Editing a minibinder against an acyltransferase domain protein

The target is a bacterial phospholipid/glycerol acyltransferase domain-containing protein, possibly a single domain of it: MKEKLYPKIFVDLILEIQLRKLGKFIILNEPDITRYKGEKIIIYSNHFYIYDVHILNRLRKTVFKDRKLMIWMQEYKRYPFFSKFALILDFKTKYDRAISILKTIRLLNSFPDKFYFFIFPEGKLHDEREGILKFNPRIYEFLGKIKPFYSVPVVFKVRKNEVIVNFGKIELNEFSRDKLVELLEML

The starting minibinder has 68 residues: QYSNEELEREFNPKSPRQRRLVVRLVGLDEEDADDFSPQQASNMFRELLNSGILTPAQREEIRAAAEQ

Structure prediction before any mutation:
């Protein structure tokens, strides 16, 4: 029996319908990310919502449209069709994490123009009442192996009838919890 | 980039010695090396070599270990 695959358009429509139920989608401080052609670009965000993948899919089609999105996921089974749109690297087991980190380093260093690499540096989905958690310290070891890179801090916030995406400034070799705290406090 | 045939011939990536070495070089505990199958260790080894992160000293260490 042949496996049925939904078309990309159908999956995207479902994700968009679900996102629109949260309310108005608002982008603040949208960067001109295309100015950094040829550069490694690392995007990082808080991880407060199950809908963070929906927000990311909307950004994939707009702000991040000129490169393929690459992301590590522990629970990609929750979003089984997102792999049609992004390069998803498995991050569940110790073996998978080691392989995925090494592949990411190779791909970013060899093909910087082909990917935007997106990280949830807190390492898990968690309750927003806890604020921005400490970043996983192993991320800084990884970042050291892909320097130089430009970073794009961004905060996702879901409020009553609003989804807000607040971008920070693009900076060389910067990557910090404080950047996300600042962006969240602006809201 | 190394093909599978080149990797097997030059580095003996499935050996227990190389398995402990690759586990250490990717930042895991060598004591956990037996948690990985020989094929998993070989895959990690290929990615490590292709990643471009190894220092010359680490590359020499890998080559020396393969000769034993």
């Amino acid at each position: 029996m042949k496996e049925k695959l939904y078309p990309k358009i159908f999956v995207d429509l479902i994700l968009e319908i679900q996102l629109r139920k949260l309310g108005k989608f608002i982008i603040l401080n949208e960067p001109d990310i295309t100015r950094y052609k040829g550069e490694k670009i690392i995007i990082y965000s808080n991880h407060f919502y199950i809908y963070d993948v929906h927000i990311l899919n909307r950004l994939r089609k707009t702000v991040f449209k000129d490169r393929k999105l690459m992301i590590w996921m522990q629970e990609y089974k929750r979003y089984p069709f997102f792999s049609k749109f992004a390069l998803i690297l498995d991050f569940k087991t110790k073996y998978d994490r080691a392989i995925s980190i090494l592949k990411t380093i190779r791909l970013l260093n060899s093909f910087p123009d082909k990917f935007y690499f997106f990280i949830f540096p807190e390492g898990k989905l968690h309750d927003e009442r806890e604020g921005i958690l400490k970043f996983n310290p192993r991320i800084y070891e990884f970042l050291g192996k892909i320097k130089p890179f430009y970073s794009v801090p961004v905060v996702f916030k879901v409020r009553k009838n609003e989804v807000i995406v607040n971008f920070g400034k693009i900076e060389l070799n910067e990557f910090s919890r404080d950047k996300l705290v600042e962006l969240l406090e602006m809201l | 980039q190394y093909s599978n045939e080149e990797l097997e011939r030059e580095f003996n990536p499935k050996s227990p010695r190389q398995r402990r070495l690759v586990v250490r070089l990717v930042g895991l505990d060598e004591e956990d090396a037996d948690d990985f199958s020989p094929q998993q260790a070989s895959n990690m080894f290929r990615e490590l070599l292709n990643s471009g992160i190894l220092t010359p000293a680490q590359r020499e260490e890998i080559r020396a270990a393969a000769e034993q």

The site is helical. Target residues Y95, A98, I99, I101, L102 and I105 form a largely hydrophobic surface, accompanied by the positive K94, R97, K103, R106, R138 and K145 and the negative E141. The binder meets it with helices 3 and 4 and nearby loops. All structures and binding outcomes here are computed, not measured. Each design edits the best design so far, initially the starting binder.

Binder E47, in helix 4, lies against target I99, L102 and K103 and forms a salt bridge with R106. Would E47Y make the binder better?

Prediction: Probably not; it looks worse. Tyrosine keeps the packing but loses the salt bridge, a likely cause of the decline. Elsewhere, binder N50 gains a backbone hydrogen bond to target R106, and binder L28 leaves target K94.

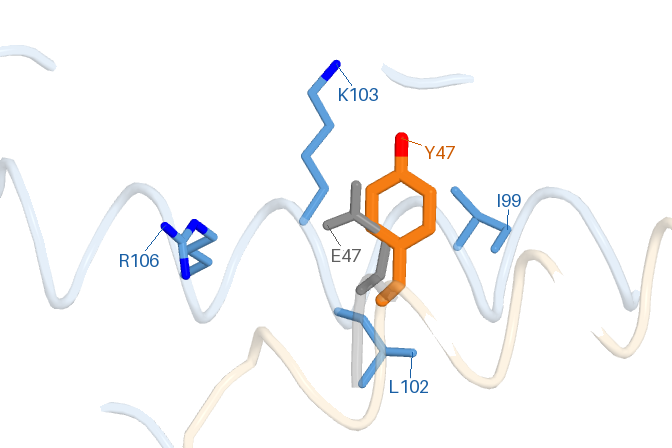
E47Y, with the old side chain gray, the new one orange and target I99, L102, K103 and R106 blue. Each close-up shows one of several predicted models, with close polar atoms joined by dashes; some don't hold up in repeat predictions, and the text doesn't count them.

In binder helix 4, L48 rests on target L102, while N50 grazes target R106 and S51 grazes target L102, I105 and R106. What is the effect of L48H/N50Q/S51Y on binding?

Prediction: Strongly unfavourable, and no reliable bound arrangement emerges. A polar histidine against leucine or a bulky tyrosine at 51 could be responsible, but their effects cannot be separated.

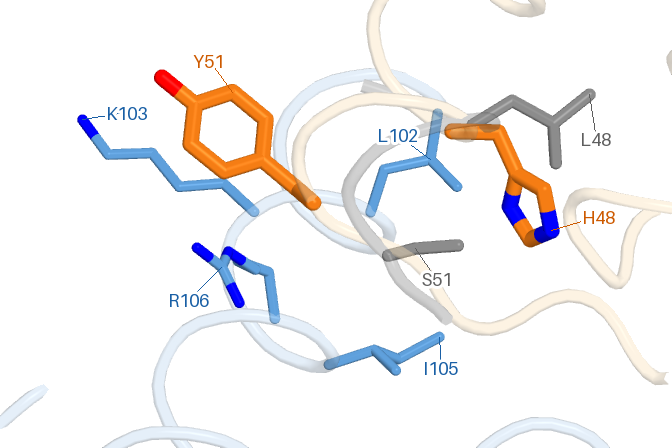
S51Y and L48H beside target L102, K103, I105 and R106.

Binder loop residue L28 touches target K94, M44 in helix 4 touches target Y95 and I99, and E47 pairs with target R106. Is L28K/M44L/E47M expected to increase affinity?

Prediction: No; a decrease is expected. K28 meets target I101 but sits near the like charge of R97. L44 contacts target A98 and L102, and M47 keeps the old packing without the salt bridge. These electrostatic costs may outweigh new contacts from binder V26 to target A98 and I101, and a salt bridge from binder D29 to target R138.

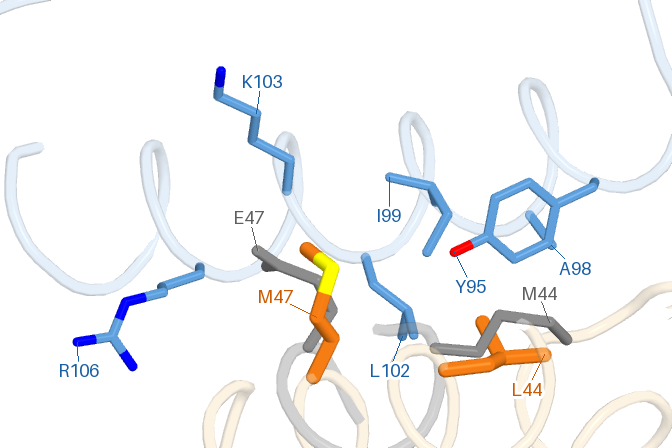
E47M and M44L with target Y95, A98, I99, L102, K103 and R106.

Binder N43, in helix 4, hydrogen-bonds to target Y95, a turn away from E47 and its bridge to target R106. How does N43D/E47L look for binding?

Prediction: Very poor; the binder cannot be placed with confidence. Leucine cannot pair with arginine, which may contribute, though neither edit is tested alone.

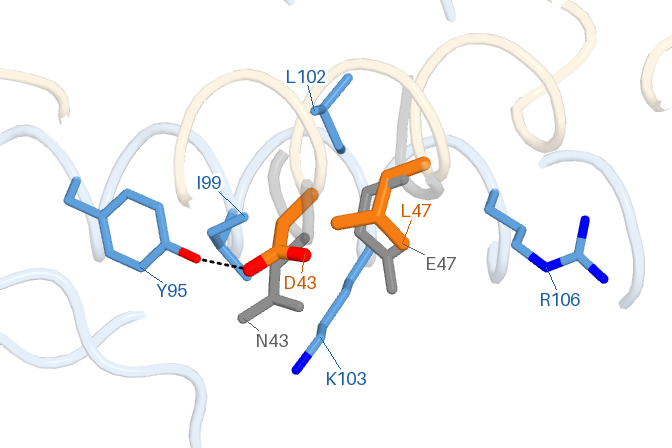
E47L and N43D near target Y95, I99, L102, K103 and R106.

Binder D32, in helix 3, forms a salt bridge with target K94. In helix 4, Q40 leans on target Y95 and E47 bridges to target R106. Would D32E/Q40I/E47W make the binder better?

Prediction: Probably not; it looks far worse, with no dependable binding geometry. Trading the charge at 47 for a large ring is one plausible cause among these edits.

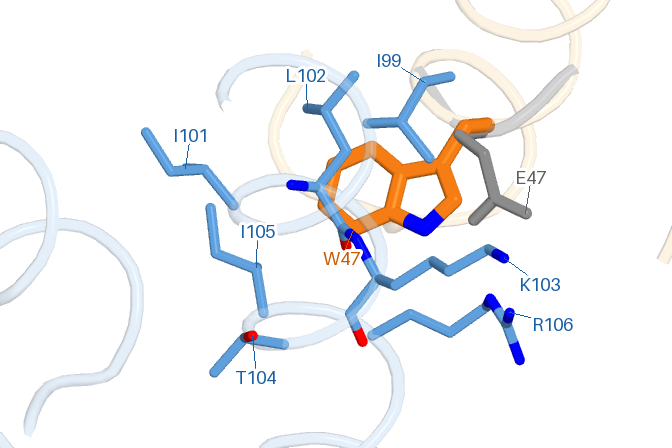
E47W laid onto the earlier design's pose, near target I99, L102, K103 and R106.

Binder E47 lies across target I99, L102 and K103 while pairing with R106. What does E47K alone do to binding?

Prediction: Binding suffers greatly, and the complex becomes uncertain. Lysine probably replaces attraction with repulsion near target K103 and R106, which would explain why it fares worse than neutral tyrosine.

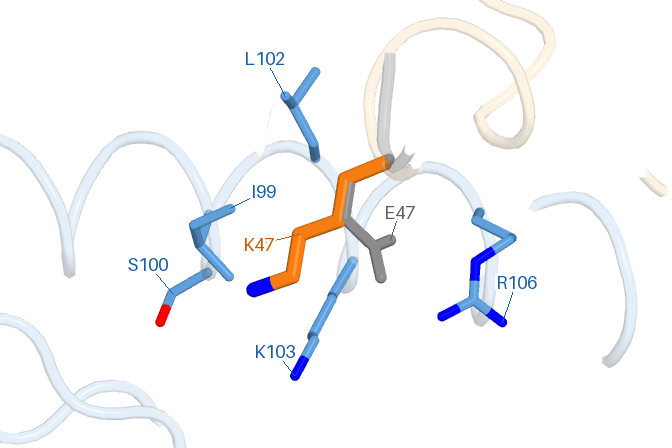
E47K overlaid on the earlier design's pose, with target I99, L102, K103 and R106.

Binder D32 pairs with target K94, while Q40 and N43 both engage target Y95. Is D32Y/Q40M/N43F expected to raise affinity?

Prediction: No; a large decrease is expected, without a credible docked position. The edits remove the groups behind a salt bridge and a hydrogen bond, and the added hydrophobic bulk apparently does not compensate.

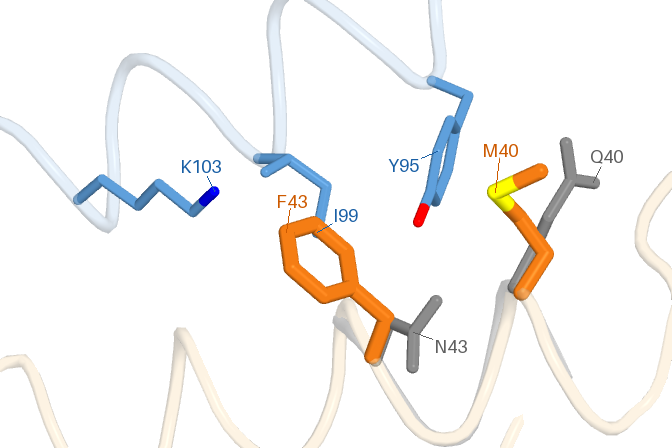
N43F and Q40M placed on the earlier design's pose, beside target Y95, I99 and K103.

Binder L25, in helix 2, makes no consistent contact with the target. How does L25F look for binding?

Prediction: Promising: binding improves, and L25F is carried forward. Phenylalanine has no consistent target contact either, but binder S51 now settles on target L102, while binder M44 loses target I99. The ring may adjust the binder's own packing; direct contacts do not explain the gain.

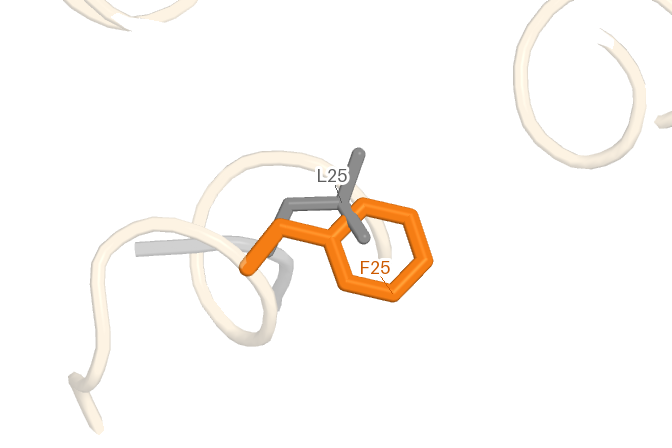
L25F, with no target residue near enough to draw.

Binder M44 now touches only target Y95. Would M44L make the binder better?

Prediction: Probably not; it looks about the same, so methionine stays. Leucine reaches target A98 and I99 as well as Y95, but both hydrophobic side chains seem to serve similarly. More contacts need not mean a better design.

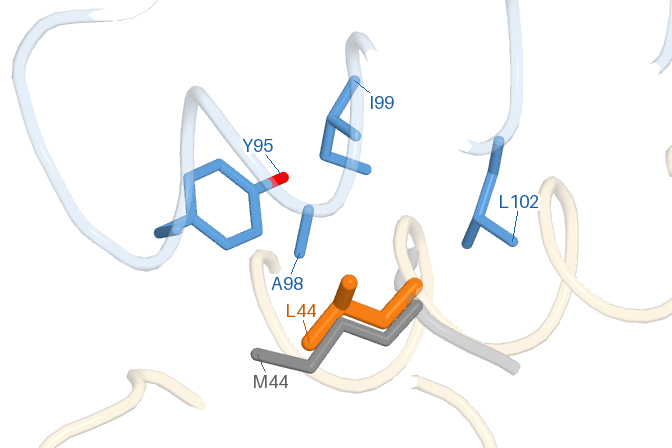
M44L among target Y95, A98, I99 and L102.

Binder loop residue G27 makes a backbone hydrogen bond to target R138, while F36, in another loop, and M44 touch target Y95. What is the effect of G27W/F36L/M44F?

Prediction: Strongly unfavourable for binding. W27 keeps the backbone bond, lies against target I101, R138 and E141, and hydrogen-bonds to E141. L36 retains target Y95, F44 shifts to target I99 and L102, and binder N43 loses its hydrogen bond. These contacts do not explain so large a drop; strain from replacing a loop glycine is one possibility.

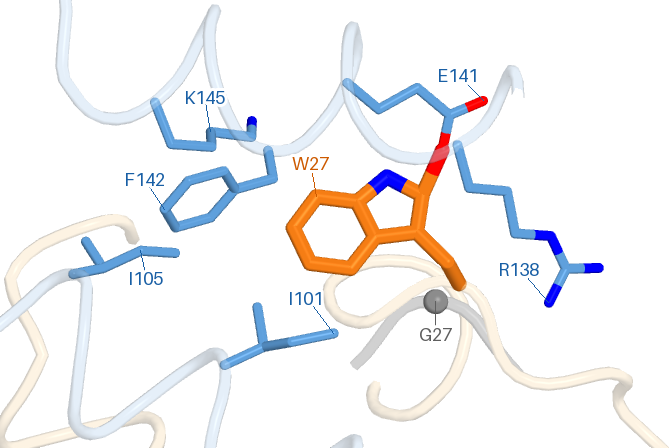
G27W with target I101, R138, E141 and K145.

Binder G27 bonds through its backbone to target R138, D32 pairs with target K94, and E47 rests on target I99, L102 and K103. Is G27Y/D32E/E47K expected to increase affinity?

Prediction: No; a steep fall is expected, and the binder's placement is unresolved. E47K is damaging alone in the starting binder and may be sufficient here too.

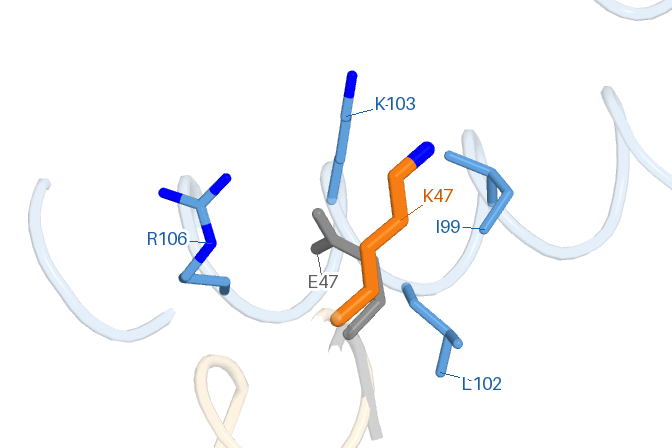
E47K superimposed on the earlier design's pose, near target I99, L102, K103 and R106.

Binder V26, in helix 2, contacts target A98 and L102, and binder L48 and S51 converge on that same leucine. How does V26T/L48I/S51H look for binding?

Prediction: Binding deteriorates sharply, leaving no trustworthy model of the complex. Changing both shape and polarity around target L102 probably spoils a close hydrophobic fit.

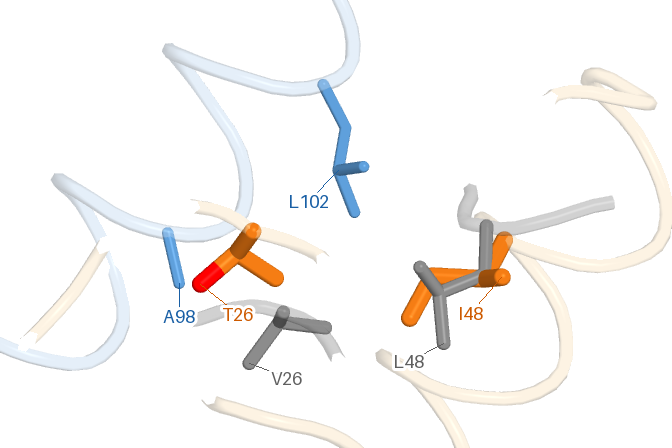
V26T and L48I beside target A98 and L102.

Binder loop residue I53 nestles against target L102, I105 and K145. D32 bridges to target K94, and E47 covers target I99, L102 and K103. Would D32P/E47I/I53L make the binder better?

Prediction: Probably not; it looks much worse, with no clear way of docking. Both acids disappear, and proline may disturb helix 3, so the leucine's own effect is unknown.

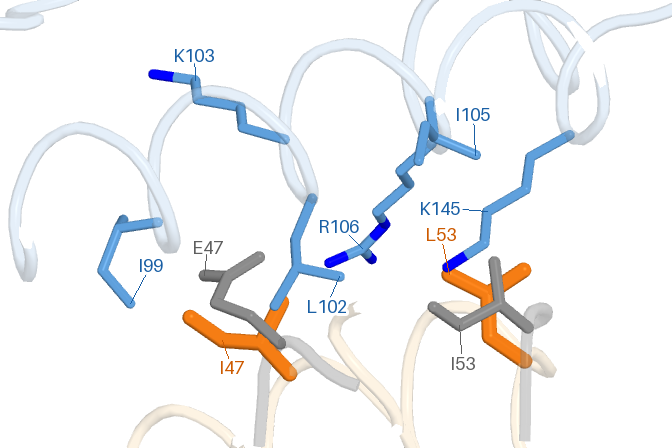
E47I and I53L with target I99, L102, K103, I105, R106 and K145.

Binder D32 pairs with target K94, N50 only brushes target R106, and I53 meets target L102, I105 and K145. How does D32F/N50W/I53Y affect binding?

Prediction: Very unfavourably; no convincing complex results. The aromatic rings may crowd the interface, and phenylalanine cannot maintain the salt bridge.

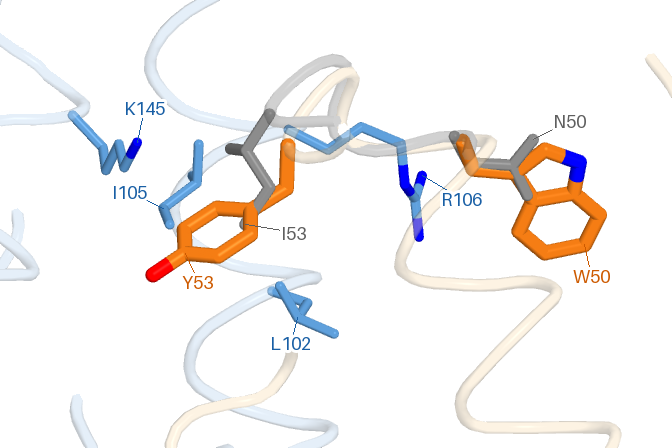
I53Y and N50W near target L102, I105, R106 and K145.

Binder E30, in helix 3, has no lasting target contact, M44 touches target Y95, and N50 skims target R106. Is E30P/M44L/N50A expected to increase affinity?

Prediction: Yes, an increase is expected, and all three edits join L25F in the best design so far. L44 contacts target A98 and I99, P30 and A50 add no contacts, and binder E47 loses target I99. Since M44L alone is neutral, the gain probably involves the other edits. Proline might steady the start of helix 3, and alanine generally favours helices.

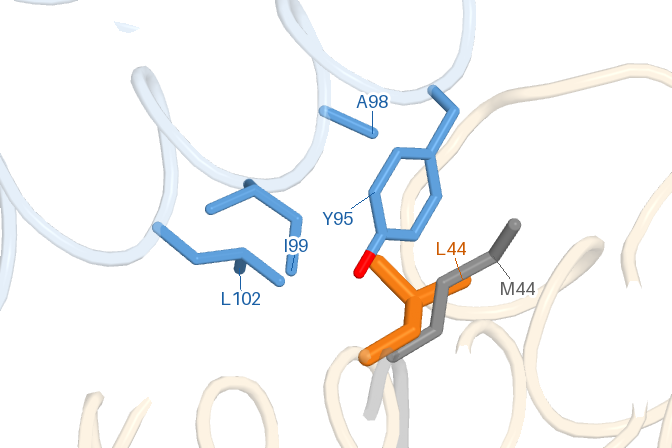
M44L beside target Y95, A98, I99 and L102.

Binder Q40 rests on target Y95, L44 on target A98 and I99, and I53 on target I105 and K145. How does Q40L/L44S/I53V look for binding?

Prediction: Very poor, with the bound position left in doubt. Small, polar serine and shorter valine may leave hydrophobic surface uncovered, though no single edit can be blamed.

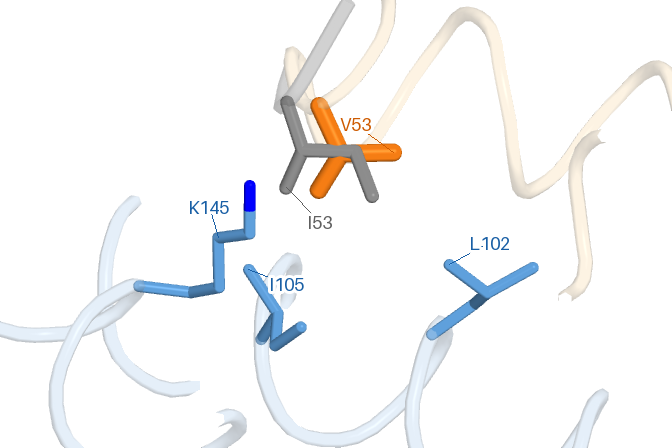
I53V with target L102, I105 and K145.

Binder S51 sits against target L102. Would S51R make the binder better?

Prediction: Probably not; it looks far worse and yields no reliable placement. Arginine is probably too large for this spot, and it would bring positive charge near target R106.

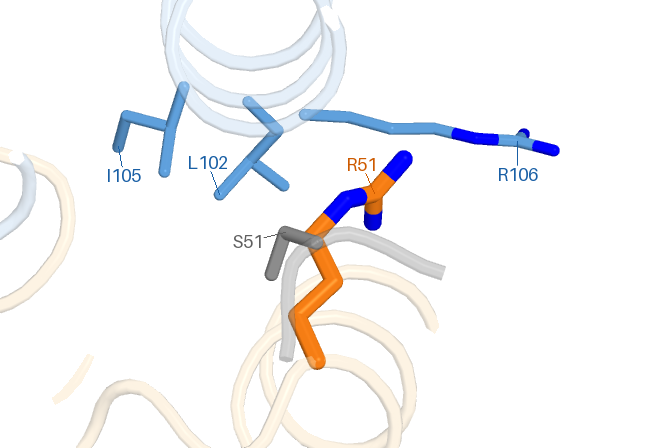
S51R beside target L102, I105 and R106.

Binder N43 hydrogen-bonds to target Y95, and S51 touches target L102. What is the effect of N43D/S51T on binding?

Prediction: Favourable: binding improves, and both edits are kept. D43 gives up the hydrogen bond and only grazes target Y95 and I99, while T51 reaches target I105 as well as L102. Binder V26 gains target I101, and binder L28 gains target A98 and I101. Threonine's extra methyl may fill a small gap, and aspartate may suit the positive site, but neither contribution is isolated.

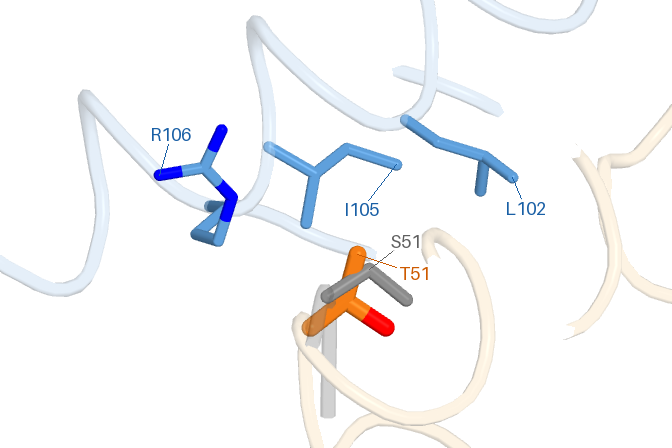
S51T beside target L102, I105 and R106.

The best design overall carries L25F/E30P/N43D/M44L/N50A/S51T. It is predicted to bind far better than the starting binder, with a confidently modelled interface.

Its sequence is: QYSNEELEREFNPKSPRQRRLVVRFVGLDPEDADDFSPQQASDLFRELLATGILTPAQREEIRAAAEQ

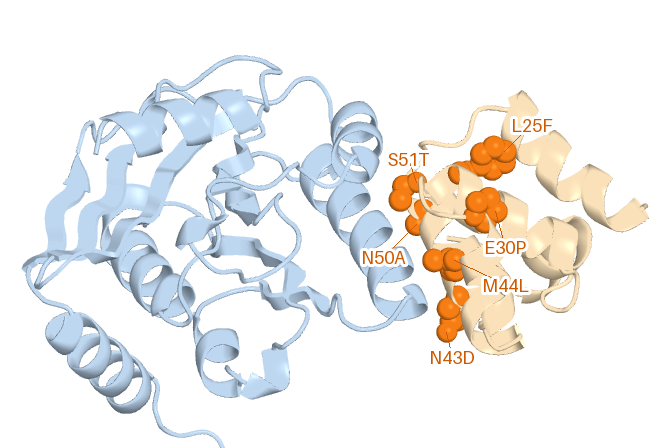
The whole final complex, with the target pale blue, the binder pale orange and side chains that differ from the start as orange spheres.

What does this target want from a binder? The predictions favour closely fitted hydrophobic packing with acids alongside. Medium aliphatic side chains cover the centre: binder V26 on target I101 and L102, L28 on target A98 and I101, L44 on target A98, I99 and L102, L48 on target L102, and I53 on target I105 and K145. Methionine serves about as well at 44. Binder F36 and Q40 cover target Y95, and position 51 suits a small residue such as threonine, against target L102 and I105.

Around this centre, binder E47 pairs with target R106, D32 and D35 pair with target K94, and the backbone of G27 bonds to target R138. Of these, glutamate at 47 has the clearest support, from single edits. Away from direct contact, the predictions favour phenylalanine at 25, and possibly proline at 30 and alanine at 50. They argue against losing the acid at 47 and against long, positive side chains at 47 or 51. Less certainly, because the edits come in groups, they also disfavour aromatic rings at 27, replacing D32, and polar residues at 26, 44 or 48.